Student: Which surface of the target does the binder cover?

Tutor: A patch of helices, a strand and nearby loops on a phosphoadenosine phosphosulfate reductase family protein from Pseudomonas aeruginosa. The structures and binding outcomes here are all computational estimates, with nothing measured.

Student: The target's sequence is: MAGKHYQDADVHAATLSRLRLVFRNFERVCVAFSGGKDSSVTLQLALDVARELGRSPVDVLFIDLEGQYQATIDHVSEMLGRPDVRPWWVCLPLNLRNASSLEEPYWCCWEPGAEADWVRPLPKHPGVISDPGFFPFYRYRMEFEEFVAGFNAWLSREEPTAFLVRSE

The starting design, an 80-residue minibinder, is: RTYRLRRDEVDIVEDNEDRGYRLVSYELGGVRFDSVLLRAGDPNAPPDFDDLPDFDDDLIVMEFFRFDDDGDIVIDLRDQ

Predicted complex (target, then binder):
């Protein structure tokens, strides 16, 4: 217990120091946000550092794969609604690998024409992007990893851009 | 203003040609950073985020790399 508390404080200070270096060295910073606990801590610290350095708002990417619990979505909506966040809430059909089925090795979130089968309706949030024509790099049912690469390249626009991902 | 890290300032930890990425390590302000460099202009798949190795720090920076005219890896950084 005591060792864990001390470790958390050291990690916190180290994270802040690294974030300051990132904001000082990159023209643009985008935080990949999953809505999870560790991702939420990273995002909050990035927002704090950005405010300290006059770098608000921060770009935040949430790729919505349809299947998240409502409590997670409520949390994402709260964070992406902050005035110091520039939200990118992506709700587009993406091809996802189904590791548990050889017969159906892929499935697609937000499949057009299958709205009755969607786990939940599209969120109502100003940061939501559900128009397949919005991103010039997007192709119907592209792989999740292809979307990430395309978004990163698109957002960067030849400026130094850091995409922050929480390591487990 | 833009700084450039040259190839001798960047340690290549892993070069995964099949997945179109490199894992690199470099220093900013005396602090070691790990980055996932995605091949510029290639929409073919970066690594699955779950497949990234455990790094010593808790932040991973992704950036597109490119080669300059001399064949060096370029990571453009903001001039401080």

What happens with the loop swaps R19Y and R78P?

Tutor: Computed binding goes down. The binder trades two positive side chains for an aromatic ring and a rigid proline. Neither the start nor this mutant can be placed reliably on the target, so contacts offer no explanation.

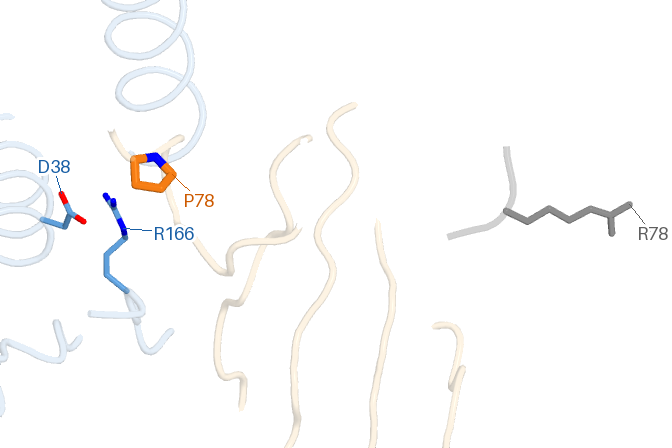
R78P near target Asp38 and Arg166, with the old binder laid onto the new pose, the old side chain gray, the new one orange and target residues blue. The close-ups each come from a single predicted structure, whose polar contacts are dashed; the text counts only contacts that most of the models share.

Student: And R39Q, in the binder's fourth strand?

Tutor: It is expected to hurt. Glutamine stays polar while dropping the charge, but with the docking still uncertain, the cause is unclear.

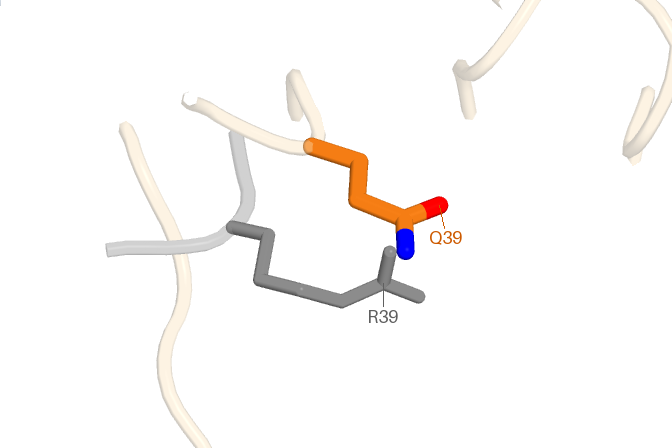
R39Q, with no target residue close enough to draw.

Student: What about D58S with R78Q?

Tutor: That is a predicted loss. An acidic and a basic loop residue both become neutral, and the binder still has no dependable placement.

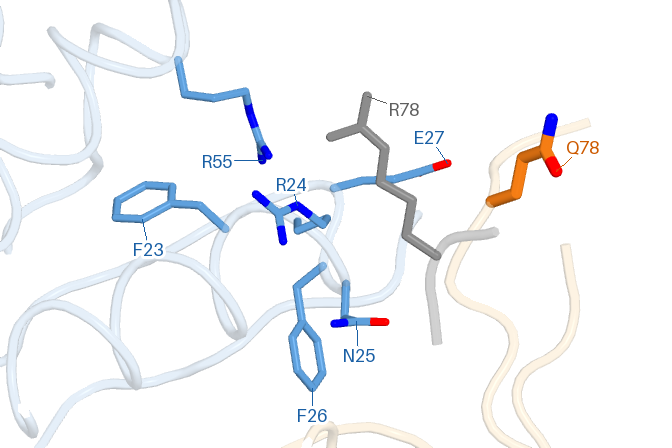
R78Q beside target Phe23 through Glu27 and Arg55.

Student: How does D76P fare, in the sixth strand?

Tutor: It is predicted to be harmful. Proline lacks the backbone hydrogen used in strand pairing, which might matter, though there is no trustworthy interface to inspect.

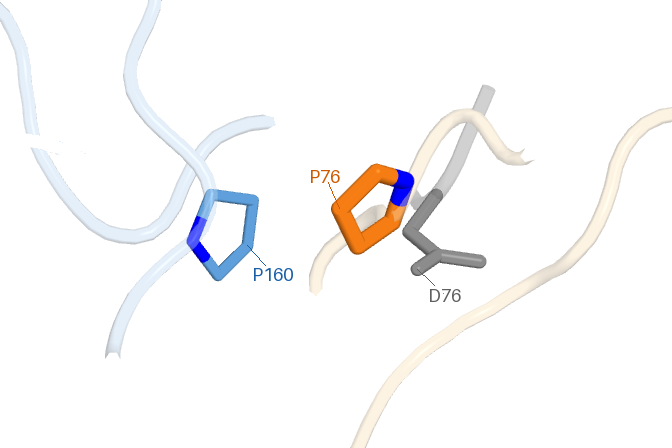
D76P beside target Pro160.

Student: What does R78Y do?

Tutor: Computed binding falls below that of the start. An uncharged ring replaces the flexible, positive arginine, and how the two proteins meet remains unresolved.

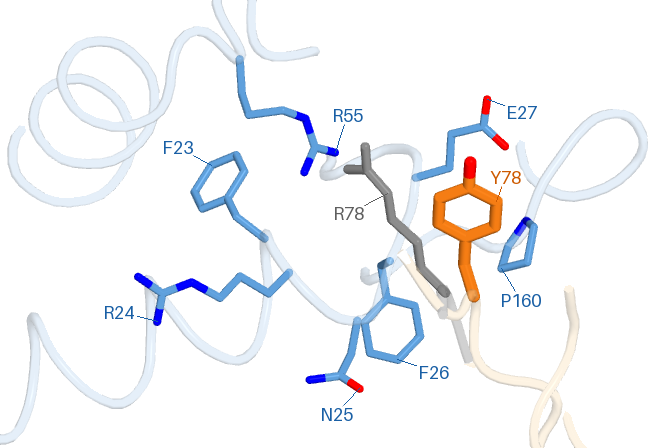
R78Y with target Phe23 through Glu27, Arg55 and Pro160.

Student: Suppose F33D, L38F and A45K come together?

Tutor: They are expected to hurt. The fourth strand gains an acid and has its ring relocated, while a loop gains a positive charge. No contacts are reliable enough to single out a cause, and the start remains the best design so far.

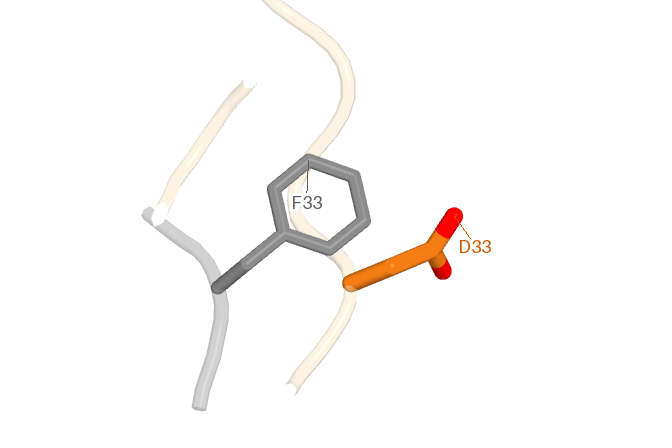
F33D, with the old binder laid onto the new pose and no target residue near enough to draw.

Student: And the loop swaps G29D and A45I?

Tutor: They bring a large predicted gain, and both carry forward. The binder now has a well-defined place on the target. Its Asp29 rests against target Leu21 and hydrogen-bonds to Asn25, whose amide is a natural partner for a carboxylate. Binder Ile45 makes no consistent contact. That suggests Asp29 matters more, but neither swap is tested alone.

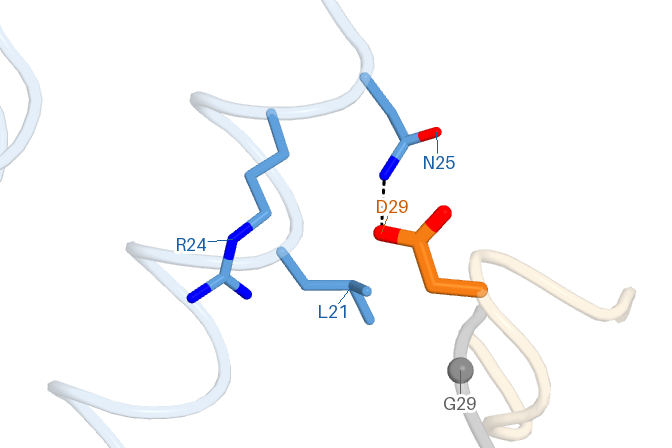
G29D beside target Leu21, Arg24 and Asn25.

Student: On that design, what does L38F do?

Tutor: Computed binding drops sharply. Binder Leu38, in the fourth strand, only grazes target Asn152, yet with phenylalanine the docking becomes uncertain. Perhaps the larger ring crowds the interface or the binder's own fold.

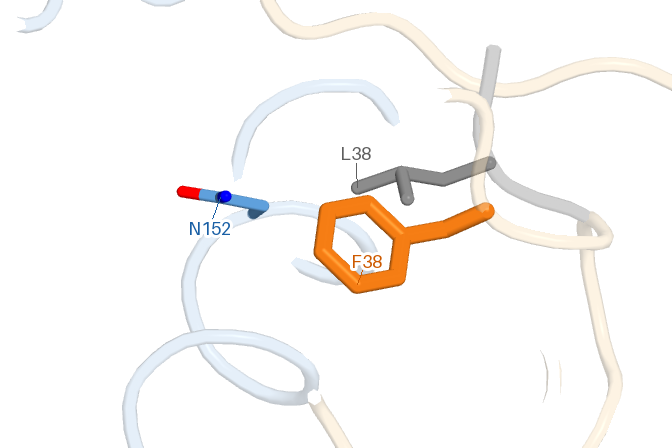
L38F beside target Asn152.

Student: How about S25Q, D29G and R78K?

Tutor: A large predicted loss, with no clear placement left. Binder Ser25, in the third strand, has no lasting contact to lose, but Gly29 removes the side chain that bonds to target Asn25. Lysine also replaces binder Arg78, which forms a salt bridge with target Glu27. The blame cannot be divided from this mutant.

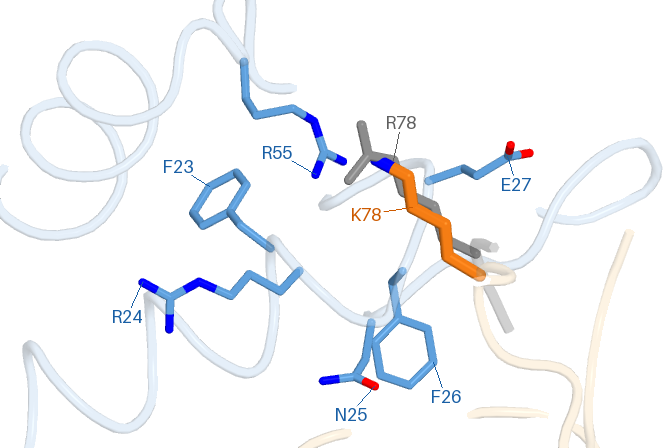
R78K among target Phe23 through Glu27 and Arg55.

Student: What comes of D57Y, D58W and I60G?

Tutor: They are predicted to be very harmful, and the binder loses its defined position. Its loop residues Asp57 and Asp58 form salt bridges with target Arg18 and Arg166, respectively, which aromatic rings cannot reproduce. Binder Ile60, in the fifth strand, pairs its backbone with target Val165, and flexible glycine may loosen that pairing.

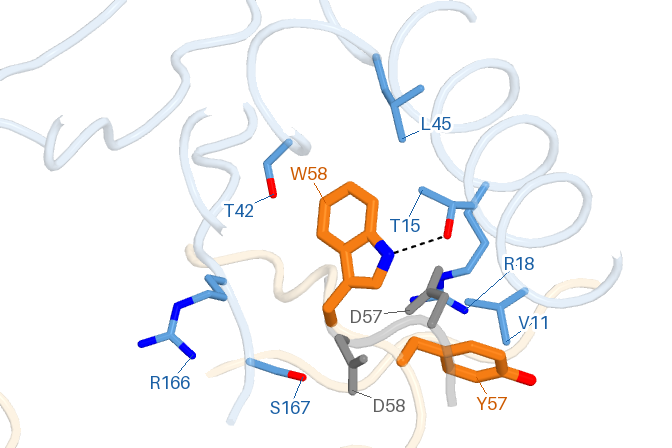
D58W and D57Y, with target residues including Arg18, Arg166 and Ser167.

Student: And D57E with D76V?

Tutor: Computed binding goes down steeply, leaving no convincing docking. Glutamate keeps the charge that binder Asp57 offers target Arg18, but its extra length may spoil the geometry. Binder Asp76 only brushes target Pro160, though valine there could also be responsible.

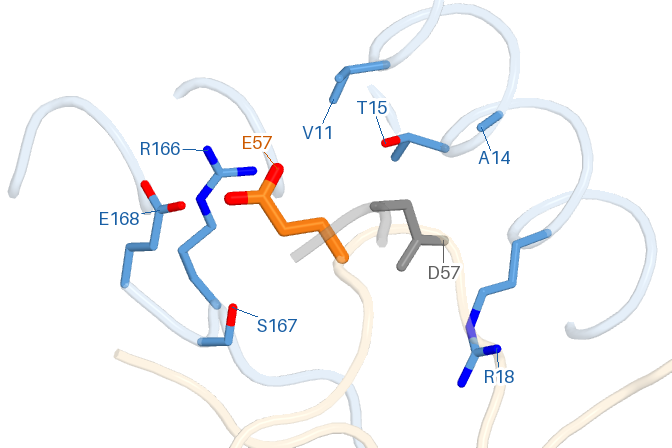
D57E, with the mutant laid onto the earlier design's pose, near target residues including Arg18 and Arg166.

Student: What does R78K do by itself?

Tutor: It is expected to hurt, though less than the triple swap containing it. Lysine keeps the backbone pairing with target Asn25 and still lies against Phe26 and Glu27. However, it loses the Glu27 salt bridge and a hydrogen bond to the backbone of target Arg24. Binder Phe33 also shifts from target Phe26 to Arg18. Arginine's longer reach and forked tip seem to supply something that charge alone cannot.

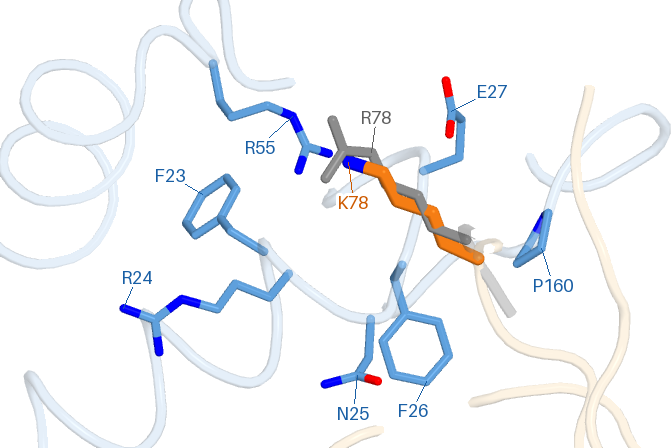
R78K with target Phe23 through Glu27, Arg55 and Pro160.

Student: What about P46D, in a loop?

Tutor: It is predicted to be harmless, but brings no gain and is not kept. Binder Pro46 sits against target Glu145 and Glu146, whereas aspartate just skims Glu145. Such light contact may explain why an acid is tolerated near other acids.

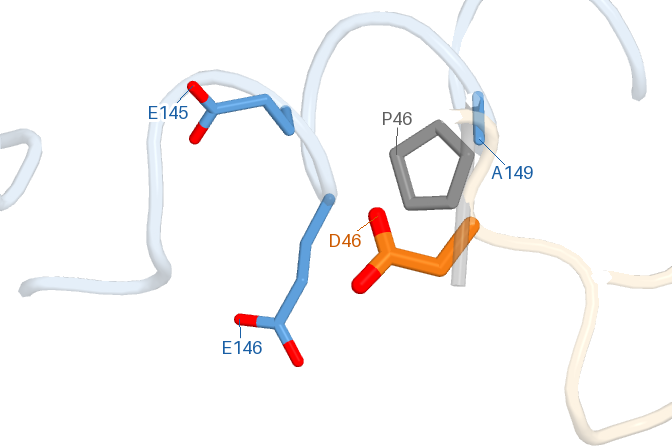
P46D beside target Glu145, Glu146 and Ala149.

Student: And F33L, in the fourth strand?

Tutor: Computed binding goes up, making this the best design so far. Phenylalanine contacts target Leu21, Val22 and Phe26, while leucine contacts Arg18 and Leu21. Binder Val31 now meets target Arg18, whose hydrogen bond to the binder backbone moves from Asp34 to Arg32, and binder Arg1 bonds to target Asn25. Some packing with target Pro160 and Leu164 is lost, but the smaller hydrophobic side chain may let the strand settle better against the helix.

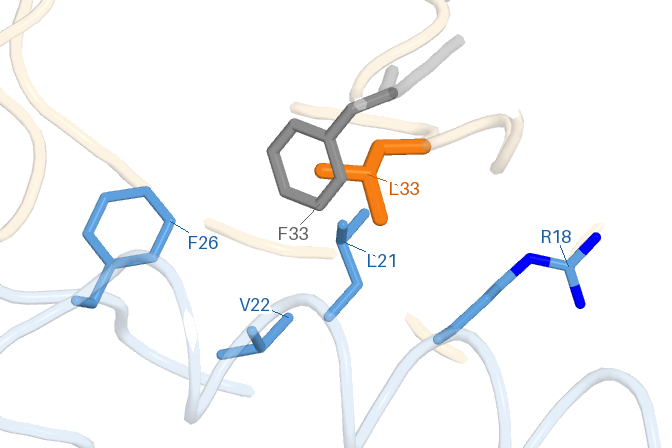
F33L among target Arg18, Leu21, Val22 and Phe26.

Student: How do F49E and I60L fare?

Tutor: They give a large predicted loss, and the placement becomes unreliable. Binder Phe49 reaches from a loop to target Val165, a nonpolar partner ill suited to glutamate. Binder Ile60 pairs its backbone with that same valine, and leucine favors strands less than isoleucine does. Either swap could be at fault.

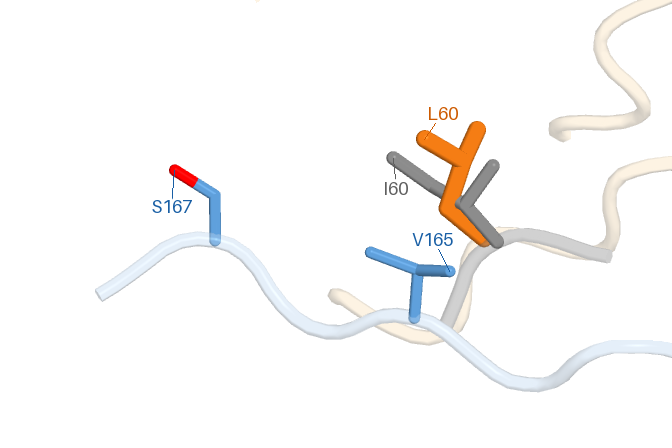
I60L beside target Val165 and Ser167.

Student: What happens with V13I, E63I and F64L?

Tutor: They are predicted to be helpful, and all three are kept. In the binder's fifth strand, Ile63 retains glutamate's contact with target Phe26 and adds Ala162, plausibly a better match for those nonpolar neighbors. Binder Leu64 meets target Ala153 and Ser156, where phenylalanine meets Asn152 and Ala153. Position 13, in the second strand, has no stable target contact either way. Elsewhere, binder Leu38, Asn44 and Ile45 gain packing along a target helix, while Arg1 loses its hydrogen bond. The credit belongs to the set.

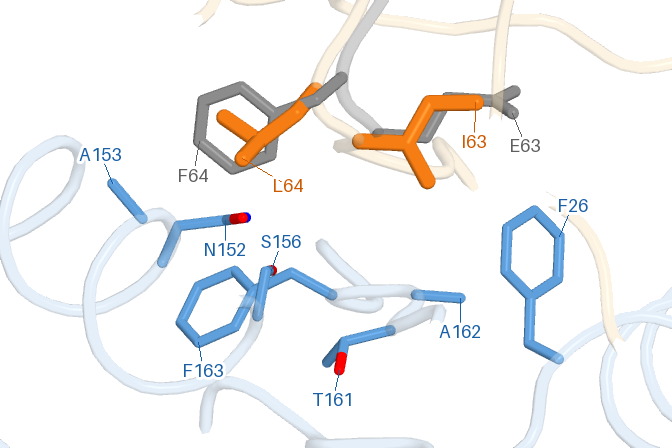
F64L and E63I, with target residues including Phe26, Ala153, Ser156 and Ala162.

Student: And R39Q with D76P on this design?

Tutor: Computed binding declines. Binder position 39 has no regular target partner before or after, and position 76 keeps touching target Pro160. Binder Asn44 loses target Ala149, but binder Met62 and Ile75 gain packing, so the contacts do not readily explain the result.

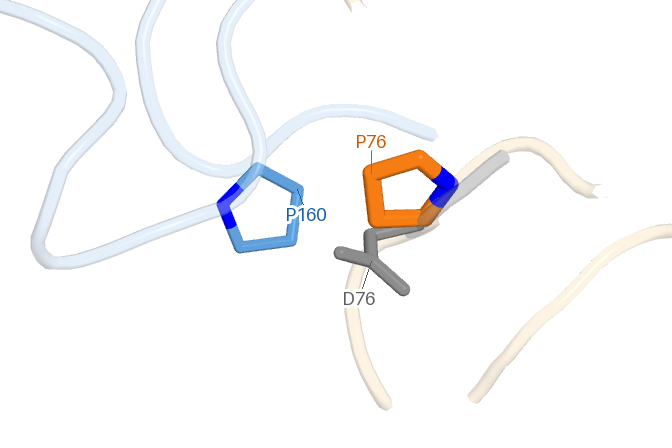
D76P next to target Pro160.

Student: What about G41D, P46S and D76P?

Tutor: That combination is expected to hurt. Binder Pro46 nestles against target Glu145 and Ala149, while serine only grazes Glu143, Glu145 and Glu146. Binder Phe49 also loses target Val165, among other shifts. Position 41 makes no steady contact and position 76 keeps its own, so a loosened loop is plausible, although D76P appears in other losing mutants too.

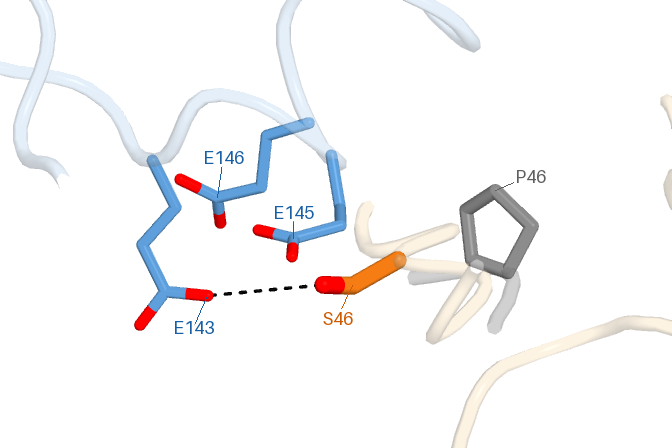
P46S near target Glu143, Glu145 and Glu146, with the old binder laid onto the new pose.

Student: Which design comes out best overall?

Tutor: The one carrying V13I, G29D, F33L, A45I, E63I and F64L. Its interface is confidently modelled, and its computed binding is far above the start's. Its sequence is: RTYRLRRDEVDIIEDNEDRGYRLVSYELDGVRLDSVLLRAGDPNIPPDFDDLPDFDDDLIVMILFRFDDDGDIVIDLRDQ

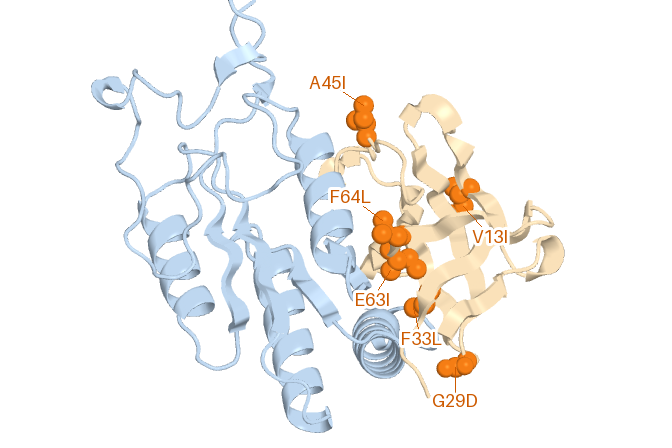
The whole final complex, with the target pale blue, the binder pale orange and side chains that differ from the start as orange spheres.

Student: So what does this target want from a binder?

Tutor: The predictions favor a binder strand paired with the target's strand, with binder Asp58, Ile60 and Met62 bonding backbone to backbone with target Ser167, Val165 and Phe163. Hydrophobic side chains surround that pairing: binder Phe49 against target Val148 and Val165, Leu59 against target Leu19 and Leu164, Ile63 against target Phe26 and Ala162, and Leu64 against target Ala153.

Along the target helix bearing Arg18 and Leu21, they favor leucine over phenylalanine at binder position 33, and aspartate at 57 to meet the arginine's charge. Binder Asp29 lies on that helix too, and is favored together with Ile45, which ends up against target Glu146. At binder position 78 they prefer arginine, able to hydrogen-bond to the target backbone while lying along Asn25 to Glu27.

They argue against phenylalanine at binder position 38, lysine at 78 and probably proline at 76. With less certainty, since those swaps come in groups, they also discourage replacing the aspartates at 29, 57 and 58, putting a charge at 49, or disturbing Ile60.